Biochemist: The target is an excisionase family DNA binding protein from Deinococcus: MPRRKQDSGRELVPLVYTVQEVLASLNLSRNSVLKLLKNGELSSQKFGRKWLVPREAVQTFLHRHAEGQDE

The starting nanobody, numbered sequentially along its chain, is: QVQLVESGGGVVQPGRSLRLSCAASGSISSIKLMGWYRQAPGKQRELVASILAPPFGTNYADSVKGRFTISRDNSKNTMYLQMNSLKPEDTAVYYCYALSLRLVGSSDFRPENYWGQGTQVTVSS

This is the structural model for those sequences.
Amino acid sequence: MPRRKQDSGRELVPLVYTVQEVLASLNLSRNSVLKLLKNGELSSQKFGRKWLVPREAVQTFLHRHAEGQDE
Amino acid sequence: QVQLVESGGGVVQPGRSLRLSCAASGSISSIKLMGWYRQAPGKQRELVASILAPPFGTNYADSVKGRFTISRDNSKNTMYLQMNSLKPEDTAVYYCYALSLRLVGSSDFRPENYWGQGTQVTVSS
């Protein structure tokens, strides 16, 4: 379950996401996301019994596929 | 397919502001990242700012943090770059960029990259 930052009251931005949240937001299949986790293209950490995907991992993944970007 | 059209470039004095716009059309629901790149003469093109599909946030180059703000108006399918406190080193051609992800089969995807034509920003005294 992603943890939300609740300070200030301005907006809540999750720091980590579940696999389901990632696939829904990126419009990818569950198998696609699991493949990215297994091959390391999408960094994740096990927290308790669940895989959690840091926001930075999604950001890094998307920028890696952006053409003309710094590697 | 995605089409990107930039506007808002120009010539301004240091310390002033400009707002760039990028209107997106076509298969825009597949876009997962939009951004602004810039290229000054004799330099490599560099990422200035990006805005990711919600809820994944925004990113900025260190050289523009605190001065530039990227935003998106979903009702107009338009991305903006508000550029405040402009400096001569911000002079460049600014390109709108979009990354889409297209599903391929049951377990793969293909990234597709789209660029605008570029708009010149010149900051000179």

Structural biologist: Every structure and outcome here is computed, and none comes from measurement.

Biochemist: Does S107→Q improve binding over the starting design, our baseline?

Structural biologist: No, predicted binding is on a par. In the binder's CDR3, S107 rests against target N31 and makes a backbone hydrogen bond to target S32. Glutamine only grazes those two and K35, so the serine's contacts seem dispensable.

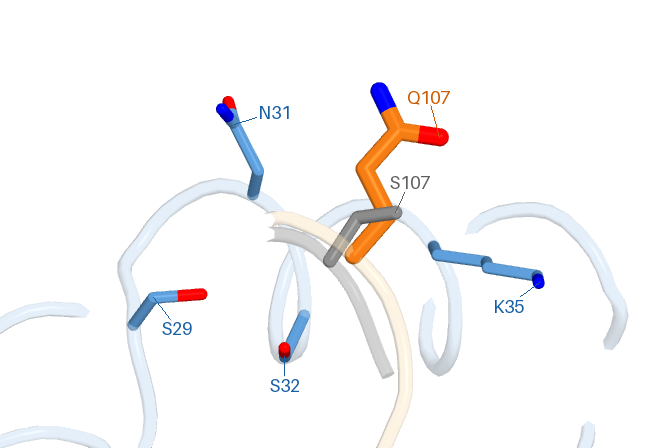
S107→Q near target S29, N31, S32 and K35, with the old side chain gray, the new one orange and target residues blue. Here and below, any dashes link polar atoms that lie close in one sampled model; the text counts only contacts that most of the models share.

Biochemist: Is the S106→V variant predicted to be the better binder?

Structural biologist: No, it is comparable. This CDR3 residue hydrogen bonds to target S29 through the backbone, which valine does just as serine does. The baseline stays.

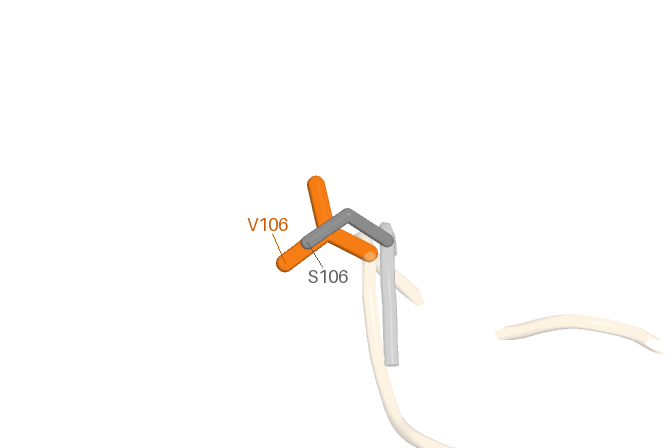
S106→V, with no target residue close enough to be drawn.

Biochemist: A colleague thinks L52→I binds more poorly than the baseline. Is that so?

Structural biologist: Yes, by prediction. L52, in CDR2, lies against Q59 and L62 on a target helix, whereas the isoleucine variant has no reliable placement. The two are equally hydrophobic, so branching nearer the backbone may spoil the fit.

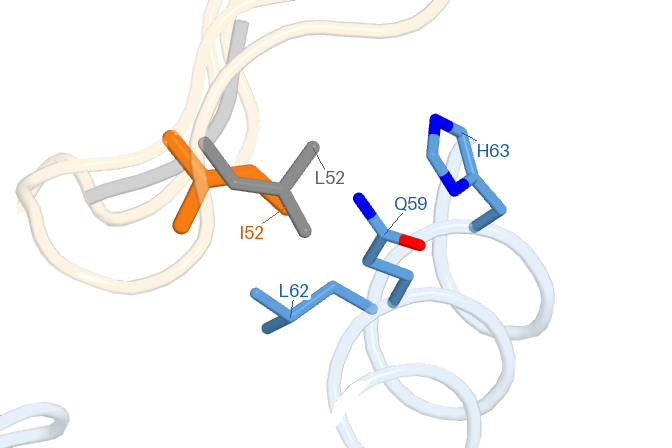
L52→I beside target Q59, L62 and H63.

Biochemist: Does L33→S improve binding?

Structural biologist: No, predicted binding declines. L33, in CDR1, covers target L62 and H63, and with serine the complex cannot be modelled with confidence. A small polar residue probably leaves that surface poorly covered.

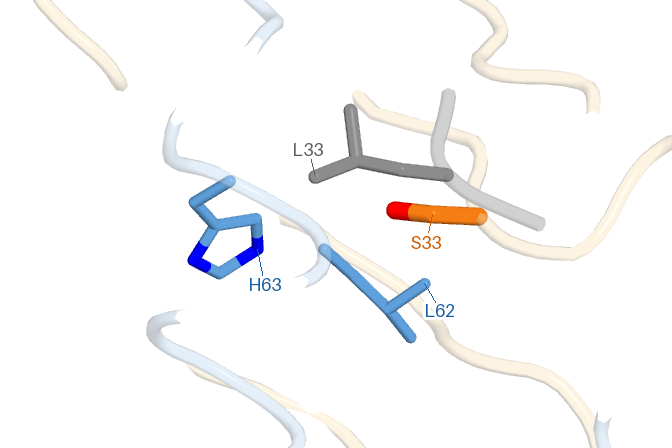
L33→S beside target L62 and H63.

Biochemist: Is L103→R predicted to be the better binder?

Structural biologist: Yes, and it becomes the baseline. In CDR3, leucine leans on target L28, while arginine hydrogen bonds to both the side chain and backbone of target N27. A long hydrogen-bond donor seems to suit this loop. Binder S107 also trades its contact with N31 for a backbone hydrogen bond to K35.

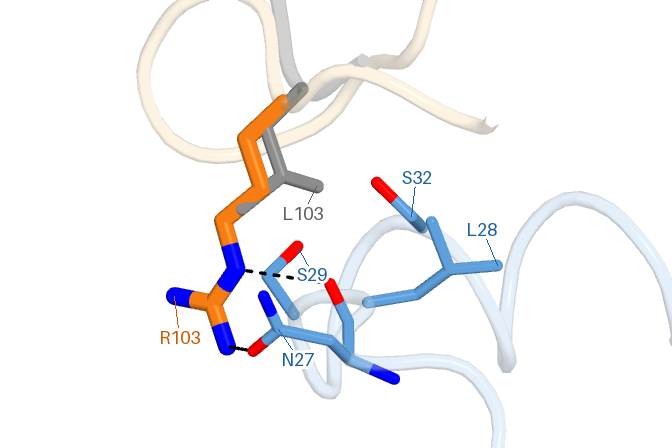
L103→R near target N27, L28, S29 and S32.

Biochemist: Does L99→P bind more poorly than this new baseline?

Structural biologist: Yes, it is predicted to be far worse. L99, in CDR3, nestles against target L62 and H65, and the proline variant finds no dependable pose. Proline offers less hydrophobic reach and restricts the backbone, so it may also distort the loop.

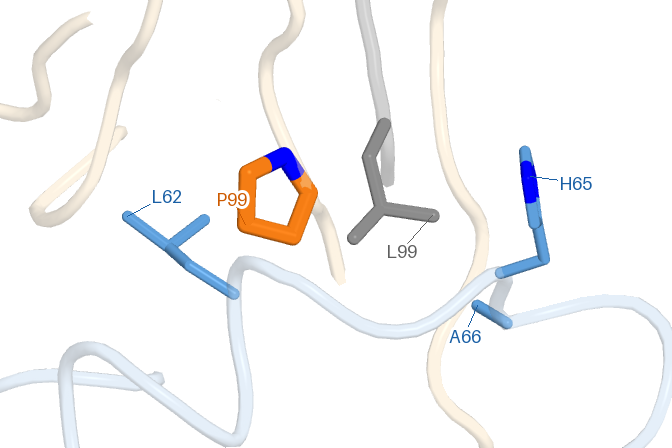
L99→P beside target L62, H65 and A66.

Biochemist: With R103 in place, does L33→S improve binding?

Structural biologist: No, predicted binding declines again. Serine still touches target L62 but gives up H63. Binder N113 gains a hydrogen bond to the target's H65 backbone, while Y97 loses its bond to the E67 backbone and R103 loses one to N27. Both backgrounds suggest that leucine's bulk matters.

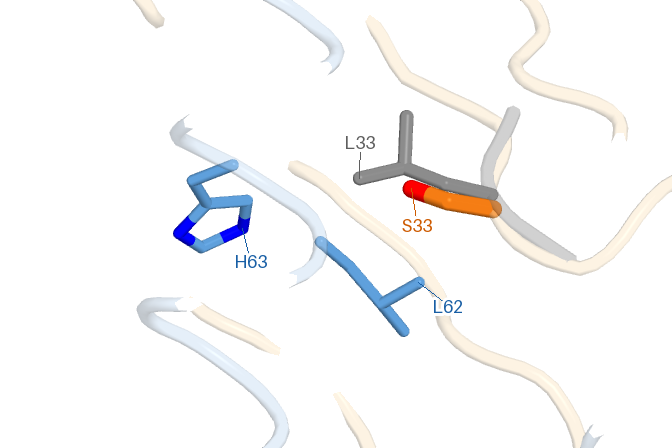
L33→S in the R103 design, beside target L62 and H63.

Biochemist: Is S50→L predicted to be the better binder?

Structural biologist: No, far worse. S50, in CDR2, hydrogen bonds to target H63, and the leucine variant cannot be placed reliably. Leucine has no hydroxyl to make that bond and may crowd the histidine too.

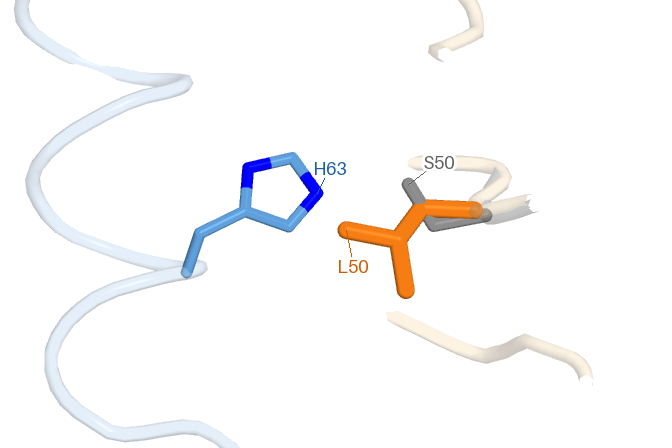
S50→L laid onto the earlier design's pose, beside target H63.

Biochemist: My colleague expects F56→K to weaken binding. Do the predictions agree?

Structural biologist: Yes, by a large margin. The CDR2 residue F56 sits among target Y17, S25, L26 and V58, with a backbone hydrogen bond to Q59. Lysine yields no trustworthy complex, probably because a flexible, charged chain cannot replace a ring in this mostly hydrophobic patch.

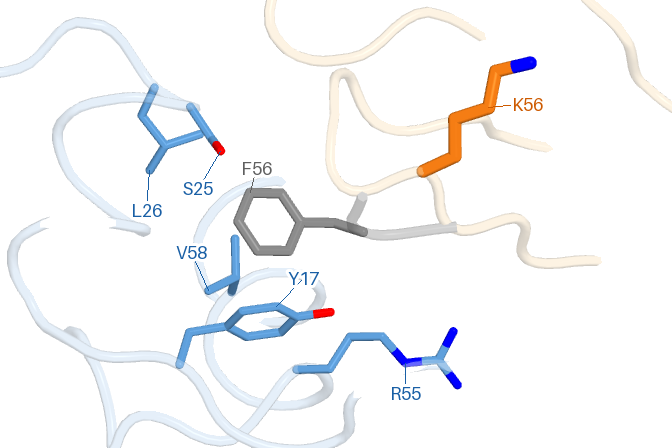
F56→K laid onto the earlier design's pose, among target Y17, S25, L26, R55 and V58.

Biochemist: Does N113→H improve on the baseline?

Structural biologist: Yes, predicted binding improves, and the change is carried forward. Asparagine at this CDR3 position contacts target E67, whereas histidine only brushes H65. Binder L52 picks up target H63, but the contacts do not clearly explain the gain.

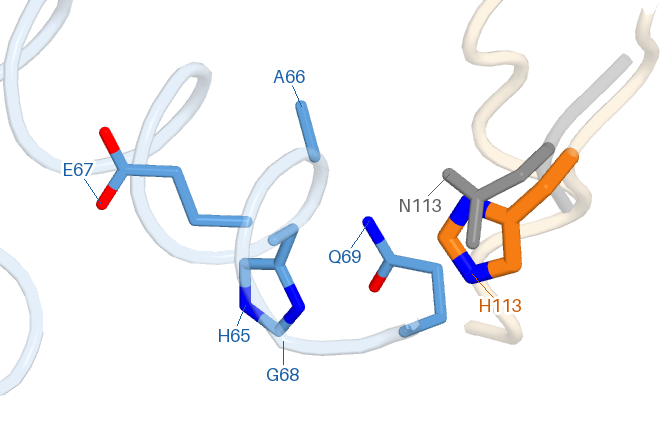
N113→H near target H65, A66, E67, G68 and Q69.

Biochemist: Is K32→A predicted to be the better binder?

Structural biologist: Yes, and it joins the baseline. In CDR1, lysine lies against target L26, while alanine meets L62. Binder P54 gains a backbone hydrogen bond to S25 and F56 reaches V22, although L52 loses H63 and S107 loses its bond to K35. Removing a long, charged chain beside two target leucines may let CDR2 settle more snugly.

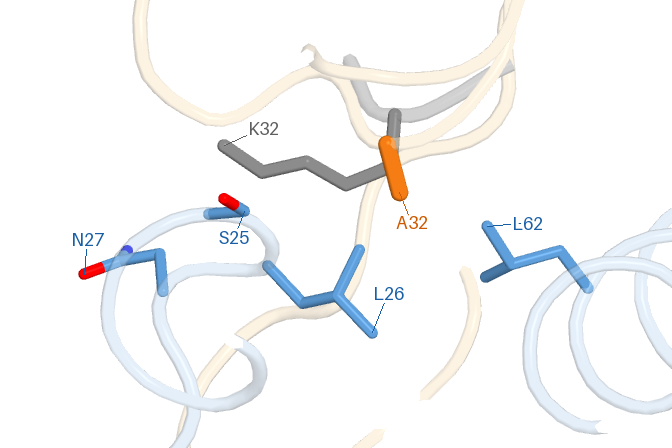
K32→A near target S25, L26, N27 and L62.

Biochemist: Does S107→D bind more poorly than the baseline?

Structural biologist: No, predicted binding is comparable. Aspartate keeps serine's contacts with target N31 and S32 and adds a salt bridge to K35, while binder H113 now touches E67. The extra charge pair may be worth little because binder D108 already pairs with K35. Serine stays.

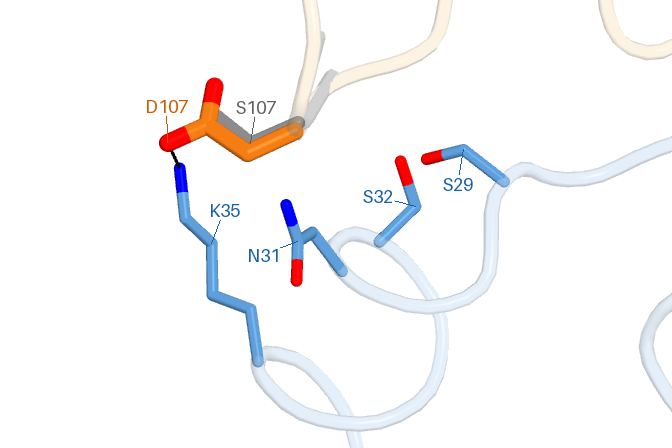
S107→D near target S29, N31, S32 and K35.

Biochemist: Does L99→F improve binding?

Structural biologist: No, predicted binding falls sharply. Binder L99 now contacts target L62, H65 and A66, and phenylalanine retains only H65. Together with the proline result, this suggests that the site needs leucine's shape as well as its hydrophobicity.

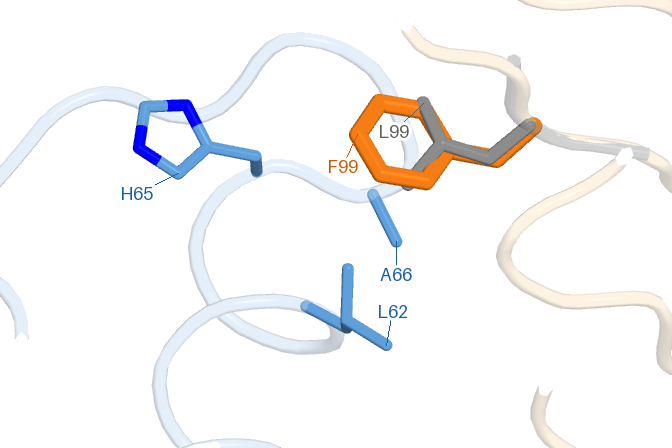
L99→F beside target L62, H65 and A66.

Biochemist: Is S106→D predicted to be the better binder?

Structural biologist: No, it is comparable. The backbone hydrogen bond to target S29 persists, and the negative charge finds no new partner.

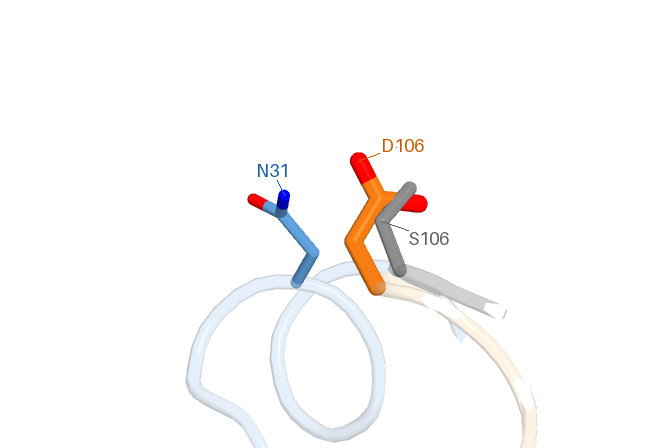
S106→D near target N31.

Biochemist: And does S106→N bind more poorly, as my colleague suspects?

Structural biologist: No, it is predicted to be level with the baseline. The same bond to target S29 remains. Serine, valine, aspartate and asparagine all fare alike, presumably because the backbone does the work, and S106 stays.

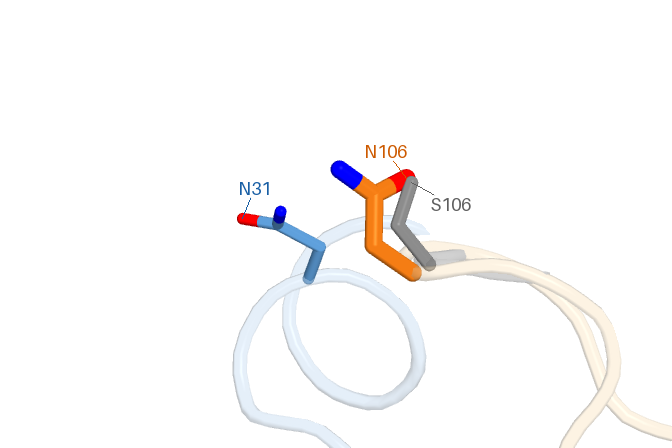
S106→N near target N31.

Biochemist: Does R103→Y improve binding?

Structural biologist: No, predicted binding declines. Tyrosine rests on target S29 and forfeits both of arginine's hydrogen bonds to N27. The binder's own S29 gains a backbone bond to target N27 and S107 touches K35, but D108 loses its backbone bond to target S32. Arginine outdoes both leucine and tyrosine, plausibly through its reach and multiple donors.

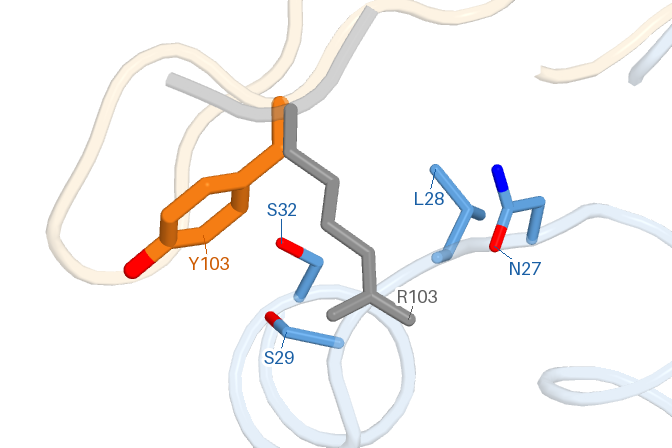
R103→Y near target N27, L28, S29 and S32.

Biochemist: Is S107→K predicted to be the better binder?

Structural biologist: No, it is comparable, so the baseline holds. Lysine keeps the backbone hydrogen bond to target S32 and drops the contact with N31. Neutral, acidic and basic replacements all make little difference, which suggests a largely exposed side chain.

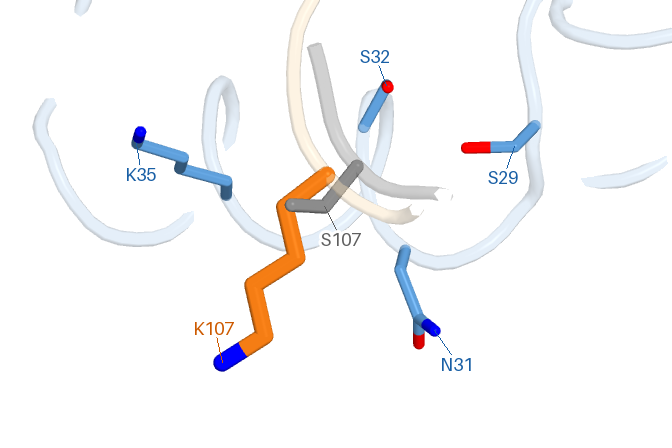
S107→K near target S29, N31, S32 and K35.

Biochemist: Does L101→G bind more poorly than the baseline?

Structural biologist: Yes, the predicted loss is large. L101, in CDR3, presses against target L28, and the glycine variant has no convincing pose. Glycine removes that hydrophobic contact and may also loosen the loop.

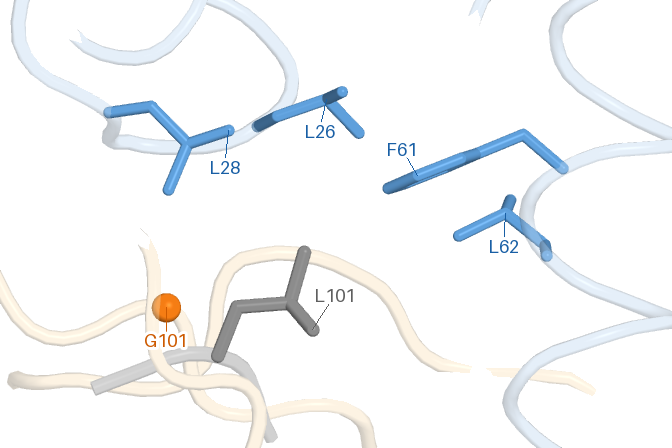
L101→G near target L26, L28, F61 and L62.

Biochemist: Which design is best overall?

Structural biologist: The one carrying K32→A + L103→R + N113→H. It is predicted to bind far better than the start, though its modelled interface is only moderately certain. Its sequence is: QVQLVESGGGVVQPGRSLRLSCAASGSISSIALMGWYRQAPGKQRELVASILAPPFGTNYADSVKGRFTISRDNSKNTMYLQMNSLKPEDTAVYYCYALSLRRVGSSDFRPEHYWGQGTQVTVSS

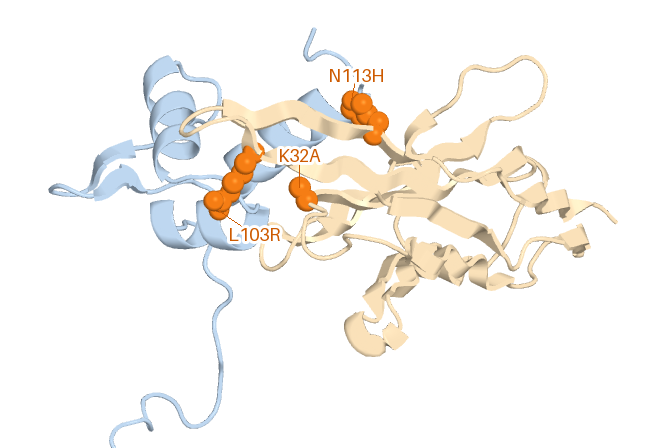
The final complex, with the target pale blue, the binder pale orange and the side chains that differ from the start as orange spheres.

Biochemist: So what does this target want from a binder?

Structural biologist: The predictions favor closely fitting hydrophobic side chains. Binder L33, L52 and L99 gather around target L62, F56 fills the patch formed by Y17, V22, L26 and V58, and L101 covers L28. Binder F109 also contacts target L28, L36, F61 and H65, and D108 pairs with K35, though no candidate tests either.

At other binder positions, they favor a small hydrogen-bonding serine at 50 for target H63, arginine at 103 for target N27, and alanine over lysine at 32. Histidine is preferred to asparagine at 113, for unclear reasons. Positions 106 and 107 tolerate every replacement tried, without benefit.

The changes predicted to be worth avoiding are shrinking L33 or L101, reshaping L52 or L99 even with another hydrophobic residue, and putting leucine at 50, lysine at 56 or tyrosine at 103.